# Designing a minibinder for a Micromonosporaceae guanylate kinase-like protein

The target is a guanylate kinase-like domain-containing protein from Micromonosporaceae.

Target sequence: MLLLAGTSEAGKSSAGEYLATLGARRIKIRTILVRLSSGRETHHEGVQTREGFEYGEFIARLLESGGGEGPLAIESFIDVALADRVKQAWPARCAIMFITAPLPVRVRRLAEASGISAAAAQRVIRSKDERKRVNEQLSTWRVVTDYWIDNSADIVTFRTRVREAYESLQTTAGGTQP

Starting binder sequence: SSEVERRVEEFLADPDSTEEDAREFAQRLIEEVGNAEGPRILQALLNDDDNDLDDLREILREFLPFYMELMAAQ

Predicted structure:
Amino acid sequence: MLLLAGTSEAGKSSAGEYLATLGARRIKIRTILVRLSSGRETHHEGVQTREGFEYGEFIARLLESGGGEGPLAIESFIDVALADRVKQAWPARCAIMFITAPLPVRVRRLAEASGISAAAAQRVIRSKDERKRVNEQLSTWRVVTDYWIDNSADIVTFRTRVREAYESLQTTAGGTQP
Amino acid sequence: SSEVERRVEEFLADPDSTEEDAREFAQRLIEEVGNAEGPRILQALLNDDDNDLDDLREILREFLPFYMELMAAQ
Repeated sequence: MLLLAGTSEAGKSSAGEYLATLGARRIKIRTILVRLSSGRETHHEGVQTREGFEYGEFIARLLESGGGEGPLAIESFIDVALADRVKQAWPARCAIMFITAPLPVRVRRLAEASGISAAAAQRVIRSKDERKRVNEQLSTWRVVTDYWIDNSADIVTFRTRVREAYESLQTTAGGTQP
Repeated sequence: SSEVERRVEEFLADPDSTEEDAREFAQRLIEEVGNAEGPRILQALLNDDDNDLDDLREILREFLPFYMELMAAQ
């Protein structure tokens, strides 16, 4: 199972889309989170907050969705503590993939794709990263992440790195030649 | 504009608005304002699968001063 995370506008959706073409089953993290809050109770205000969040219940709902069949890709983790606990608690191979690129690269790409100024694009990216507490958690993401994917080059390079990480996760590395 | 500001403030003043209401409101703003940079900025802020109602309300609050600064710079 792959737990997807990353900086804003770095290509998390592109990675998830590509993983699906490789046979991964994509699950939006909000699909699991809505089930925890029964969808009717509300606001989702505390859904990933550490204090109000029931990690064990999240993991139980995720295990039910996993069924033990086929590779999963969960998009996307905001809370590094949750991602690390899922990785530790998962009964099979589980890894964290963190997708990022340098801020200037993300700014240029968003500005071009959205038809906005570079200054506006930078402000949008900083706003998104702040709401997700990305910079606050970045040092912890670096420690717990199994596949750190830089998306600063072309799409072919990016997809190759994502595929290599996916294939590495599926191999049984303990099998050595005699 | 004062019209964009008035509409956003009026929406945010409704304590009973839902996540769906917020998404529909933001989409109408994007469609009605045309090709100005403001709607493109709002679309870029909203382009995130992880936004909940609190995120959407905060995006709308953040959008107002951002938009007013852009309009003043033109």

All structures and outcomes here are computed predictions, and none comes from a binding measurement.

## The binder's helices and the loop between them

Design 1 changes the starting binder from L to R at position 45 and from E to V at position 69. It ranks lower than the start, which remains the running best. In binder helix 3, R45 still lies against the target's V124 and adds a hydrogen bond to S127, but it brings positive charge close to the target's R131. The binder's E62 loses its bonds to S127 and R131, and V69 in helix 4 gives up the salt bridge to the target's R123. Charge repulsion and lost pairing could both contribute.

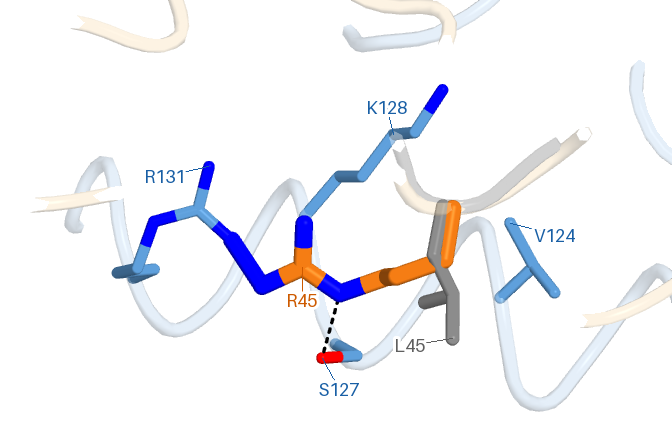
L to R at position 45, with the old side chain in gray, the new one in orange and the target's V124, S127, K128 and R131 in blue. The close-ups each come from a single predicted structure, whose polar contacts are dashed; the discussion ignores those that don't recur across predictions.

Design 2 combines I to Y at position 41, D to N at position 50 and E to S at position 62. It ranks far lower. The model cannot place this binder reliably, so only the old contacts offer clues. I41 fits against the target's I116 and A120, while D50 in the loop and E62 in helix 4 pair with the target's K132 and R131. Adding bulk to the hydrophobic patch while removing those negative charges may undermine the fit.

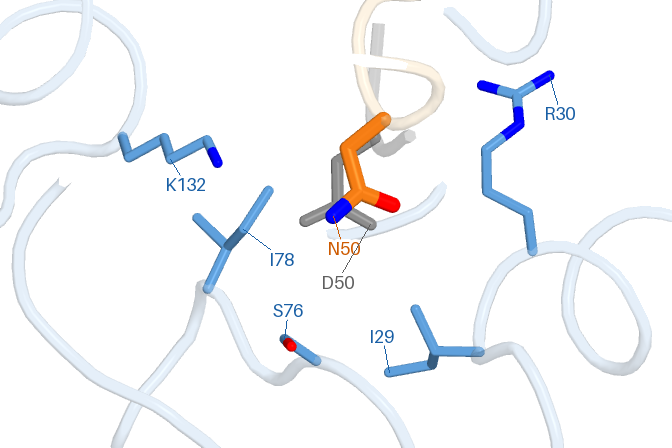
D to N at position 50, overlaid on the earlier pose, with the target's I29, R30, S76, I78 and K132.

Design 3 brings G to L at position 38, D to S at position 55 and E to G at position 58. It ranks higher and becomes the running best, with all three changes carried forward. Positions 38 and 58 have no consistent contact with the target before or after, and S55 only grazes the target's R131, against which D55 rested. These contacts do not explain the gain. Leucine favors a helix more than glycine does and might steady helix 3, but its effect is not isolated.

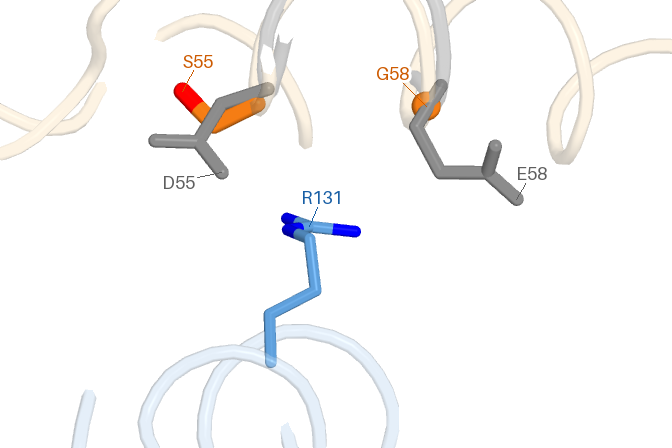
D to S at position 55 and E to G at position 58, with the target's R131.

Design 4 has a single change, L to Y at position 70. It ranks higher than the running best and takes its place. L70, in binder helix 4, makes no lasting contact with the target, whereas Y70 just reaches the target's S117 and A120. The gain belongs to this change, perhaps because the larger ring covers the edge of the hydrophobic patch, although the contact is light.

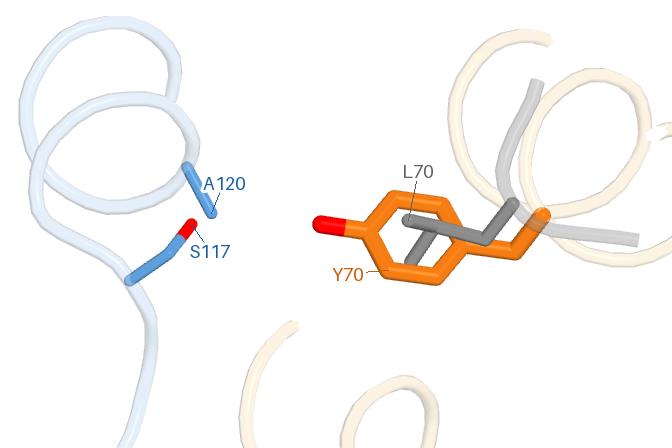
L to Y at position 70, with the target's S117 and A120.

## Around the target's R131, G115 and A120

In design 5, the changes are D to N at position 14 and E to D at position 62. The result ranks higher, and both changes pass into the new running best. Position 14 lies in a binder loop and does not engage the target in either form. D62 keeps the hydrogen bond to the target's S127 and the salt bridge to R131, while the binder's I59 eases away from R131. A shorter acid may hold the same partners with less flexibility, though N14 could also matter.

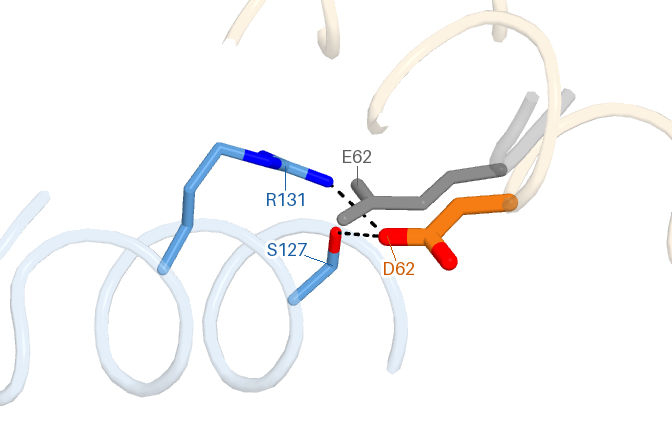
E to D at position 62, with the target's S127 and R131.

Design 6 tries E to A at position 19, R to M at position 40 and E to P at position 69. It ranks far lower. The binder loses the salt bridges from E19 to the target's R30 and from E69 to R123, and A19 rests against the target's E41 instead. M40 still touches the target's G115 but cannot supply the hydrogen bond that arginine donates to its backbone. Proline may also distort helix 4, so there are several plausible causes.

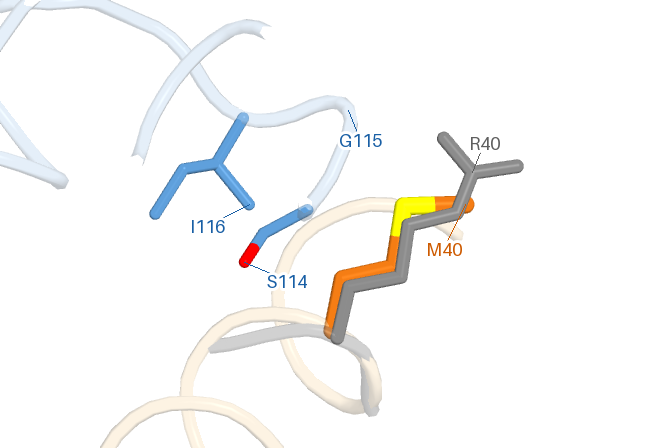
R to M at position 40, with the target's S114, G115 and I116.

Design 7 restores two starting residues, through S to D at position 55 and D to E at position 62. This pair ranks lower than the running best. D55 now forms a salt bridge with the target's R131. E62 also pairs with R131 but lacks the hydrogen bond to S127, and the binder's A44 loses its packing against the target's V124. An added salt bridge, it seems, need not make up for a poorer fit nearby.

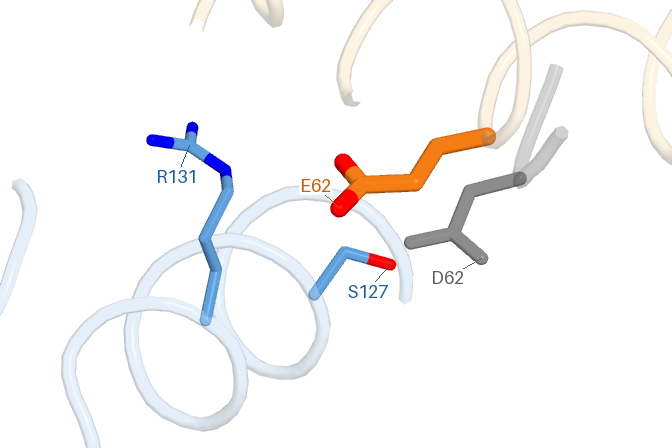
D to E at position 62, with the target's S127 and R131.

Design 8, with I to M at position 41 and D to E at position 48, ranks lower. M41 keeps the target's A120 but trades I116 for V124. In the binder loop, E48 pairs with the target's K128 as well as K132, yet it also approaches the like-charged E9. The binder's R40 and D49 lose their packing against the target's G115 and K28, respectively. The longer side chains may reach new partners at the expense of the existing arrangement.

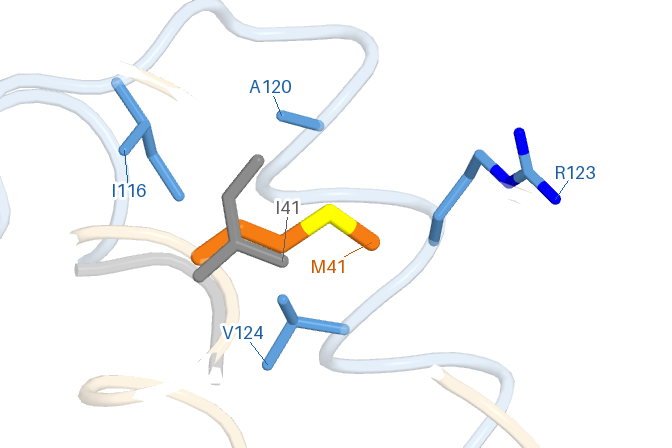
I to M at position 41, with the target's I116, A120, R123 and V124.

Design 9 changes I to L at position 41, N to I at position 47 and F to Q at position 66. It ranks far lower, and no dependable binding position emerges. In the running best, I41 and F66 meet the target's A120 from separate helices, and the backbone of N47 hydrogen bonds to the target's K128. Reshaping one hydrophobic side chain and making the other polar could weaken that patch, while branched isoleucine may suit the loop poorly.

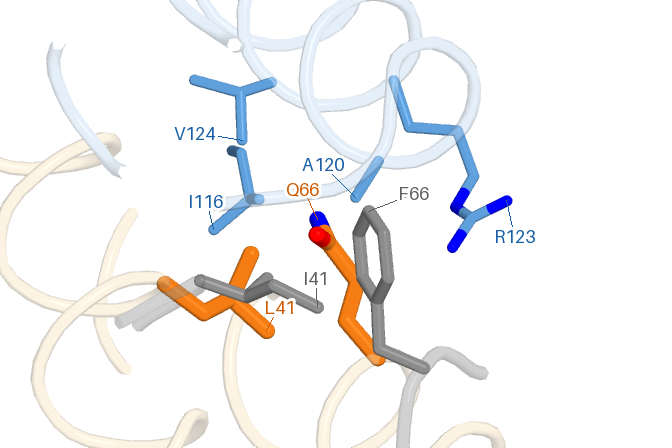
I to L at position 41 and F to Q at position 66, with the target's I116, A120, R123 and V124.

## The target's G115–S117 loop and the helix that follows

Design 10 changes only R to V at position 40, and it ranks far lower. R40 lies along the target's G115 and I116 and hydrogen bonds to the G115 backbone. V40 touches S114 and I116 but offers no side-chain donor. Farther away, the backbone of the binder's N51 loses its bond to the target's R30. This isolated change suggests that arginine's reach and hydrogen bonding anchor helix 3, which also fits the result with methionine.

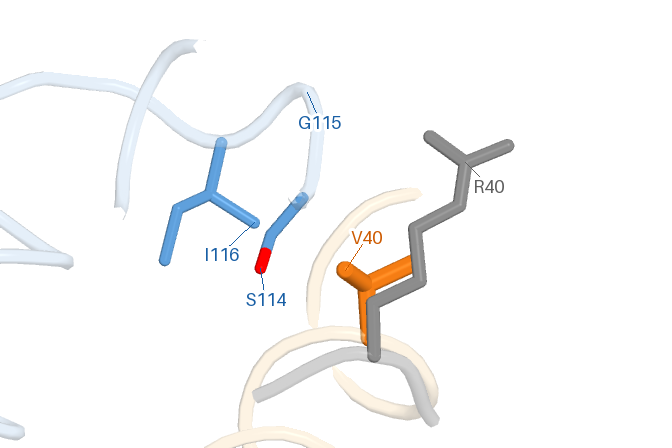
R to V at position 40, with the target's S114, G115 and I116.

Design 11 combines E to Q at position 37, S to K at position 55 and F to L at position 66. It ranks lower. Q37 stays against the target's I116 and bonds to the backbone of G115 and S117, while the binder's Y70 takes over the bond to the S117 side chain. K55 places a positive side chain against the target's R131, and L66 keeps R123 but no longer covers A120. Either the charge or the reduced coverage could outweigh the new hydrogen bonds.

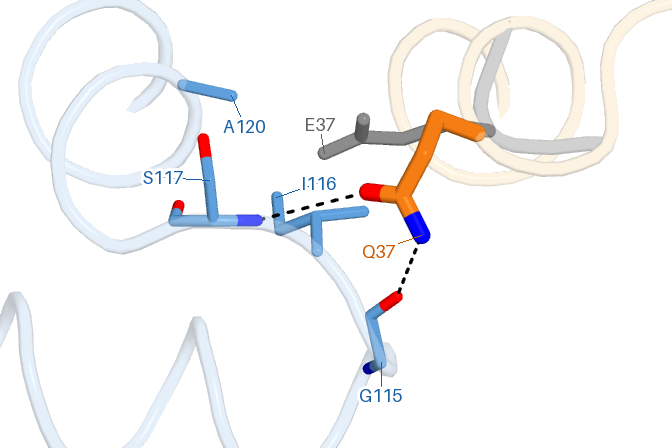
E to Q at position 37, with the target's G115, I116, S117 and A120.

Design 12 pairs L to D at position 45 with D to E at position 62, and ranks lower. D45 remains against the target's V124 and gains a salt bridge to R131, while E62 preserves the bonds to S127 and R131. However, the binder's R40, A44 and D49 lose packing against the target's I116, V124 and K28, respectively. Charges of both signs at position 45 have now appeared in lower-ranking designs, suggesting that V124 prefers a nonpolar neighbor, though neither is tested alone.

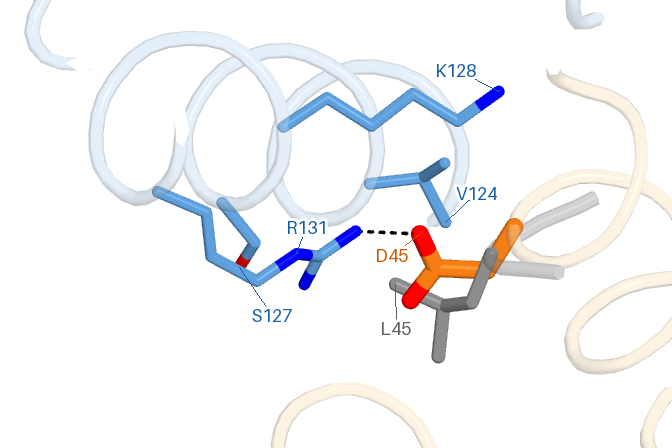
L to D at position 45, with the target's V124, S127, K128 and R131.

Design 13 brings E to K at position 19, R to V at position 40 and I to W at position 59. It ranks far lower, with its placement on the target left uncertain. K19 reverses a charge that pairs with the target's R30, and W59 adds bulk where isoleucine only brushes the target's R131. Since V40 alone already causes a large drop, this result says little about the other two changes.

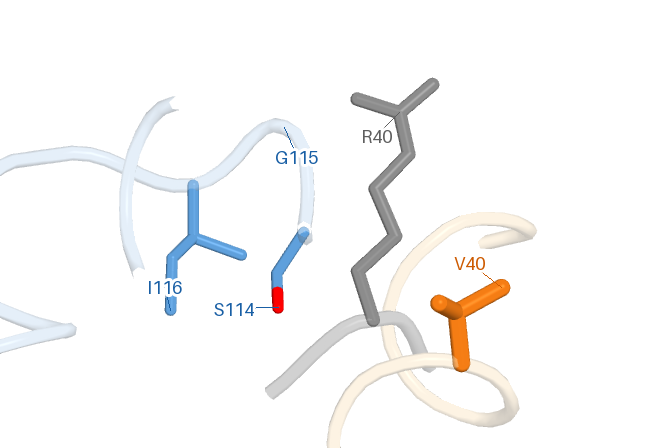
R to V at position 40, overlaid on the earlier pose, with the target's S114, G115 and I116.

## The A120 patch and the basic residues beyond it

Design 14 changes I to Y at position 41 and D to T at position 49. It ranks far lower. Y41 spreads over the target's A120, R123 and V124 but leaves I116, as does the binder's R40. T49 gives up the salt bridge to the target's K28 and only grazes K128, and the neighboring D48 loses its pairing with the target's K132. The ring may be too large for this site, and the loop may need its negative charge.

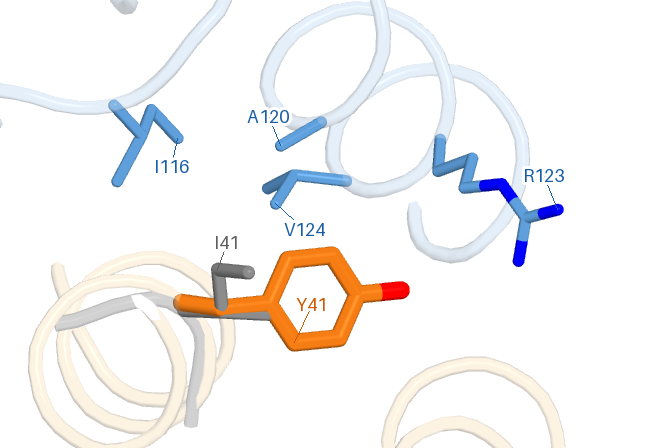
I to Y at position 41, with the target's I116, A120, R123 and V124.

Design 15, carrying R to H at position 23 and F to W at position 66, ranks far lower. H23 in binder helix 2 removes a like-charge encounter with the target's R30, and W66 still meets A120 and R123. The binder shifts, however, and its R40, A44 and N47 lose contacts with the target's I116, V124 and K128, respectively. The larger ring may lever helix 3 out of place, although a role for H23 cannot be excluded.

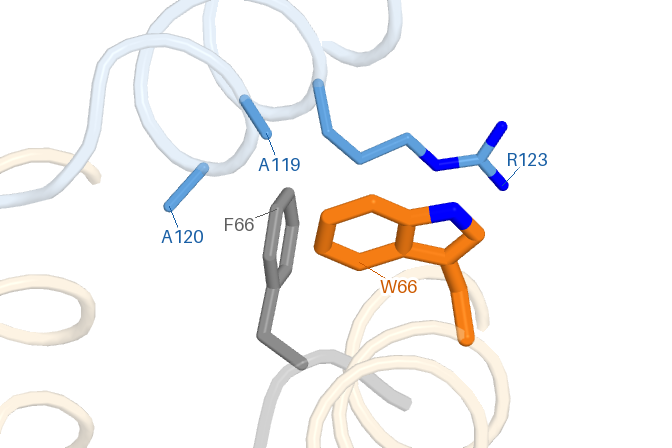
F to W at position 66, with the old binder overlaid on the new pose and the target's A119, A120 and R123.

Design 16 has D to Q at position 48, I to Y at position 59 and D to E at position 62. It ranks lower. Q48 replaces the salt bridge to the target's K132 with a hydrogen bond. Y59 settles against the target's K128 and R131, but E62 loses R131 and scarcely reaches S127, and the binder's A44 leaves the target's V124. The added aromatic packing apparently fails to repay the lost charge pairing.

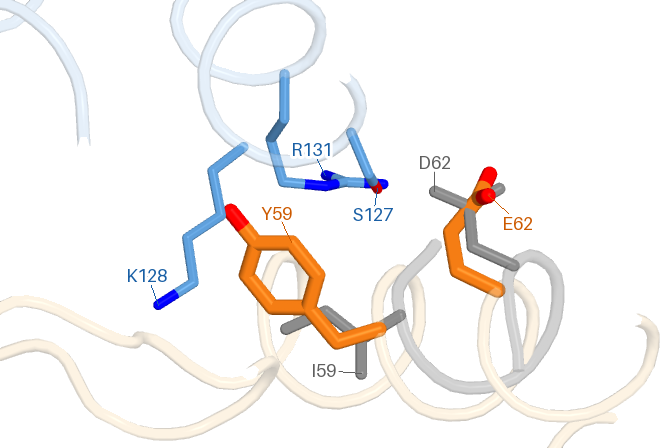
I to Y at position 59 and D to E at position 62, with the target's S127, K128 and R131.

## What this target wants from a binder

The best overall is design 5, which ranks far higher than the start and has a confidently predicted interface. It differs from the start by N14, L38, S55, G58, D62 and Y70.

Final binder sequence: SSEVERRVEEFLANPDSTEEDAREFAQRLIEEVGNAELPRILQALLNDDDNDLDSLRGILRDFLPFYMEYMAAQ

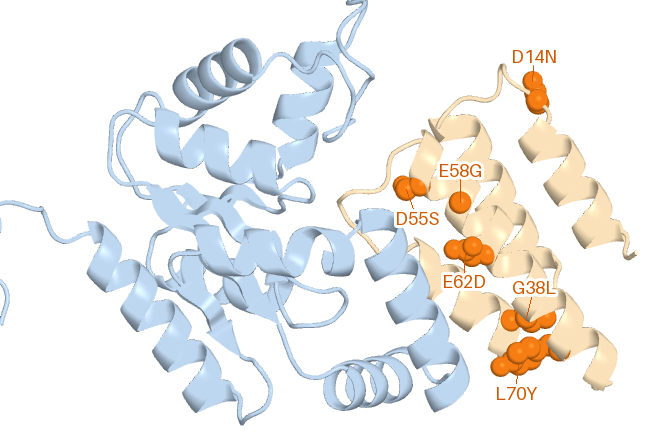
The whole final complex, with the target in pale blue, the binder in pale orange and the side chains that differ from the start as orange spheres.

The predictions favor a closely fitted hydrophobic center, with the binder's I41, A44, L45 and F66 covering the target's I116, A120 and V124. At its edge, the binder's R40 bonds to the target's G115 backbone and E37 to S117. Arginine at position 40 and tyrosine at position 70 have the clearest support, because each position is tested alone.

Around that center, the predictions favor acids facing the target's basic residues. The binder's E19 pairs with R30, D49 with K28, D48 and D50 with K132, D62 with R131 and E69 with R123. The short acid appears preferable at position 62: every return to glutamate ranks lower and loses the packing of the binder's A44 against the target's V124, though always alongside other changes.

The predictions argue against replacing R40 with a nonpolar residue. More tentatively, they disfavor reshaping I41 or F66, putting charge at position 45, placing positive side chains beside the target's R131 and removing the paired acids. New contacts repeatedly fail to lift a design when the existing packing slips, so preserving that fit comes first.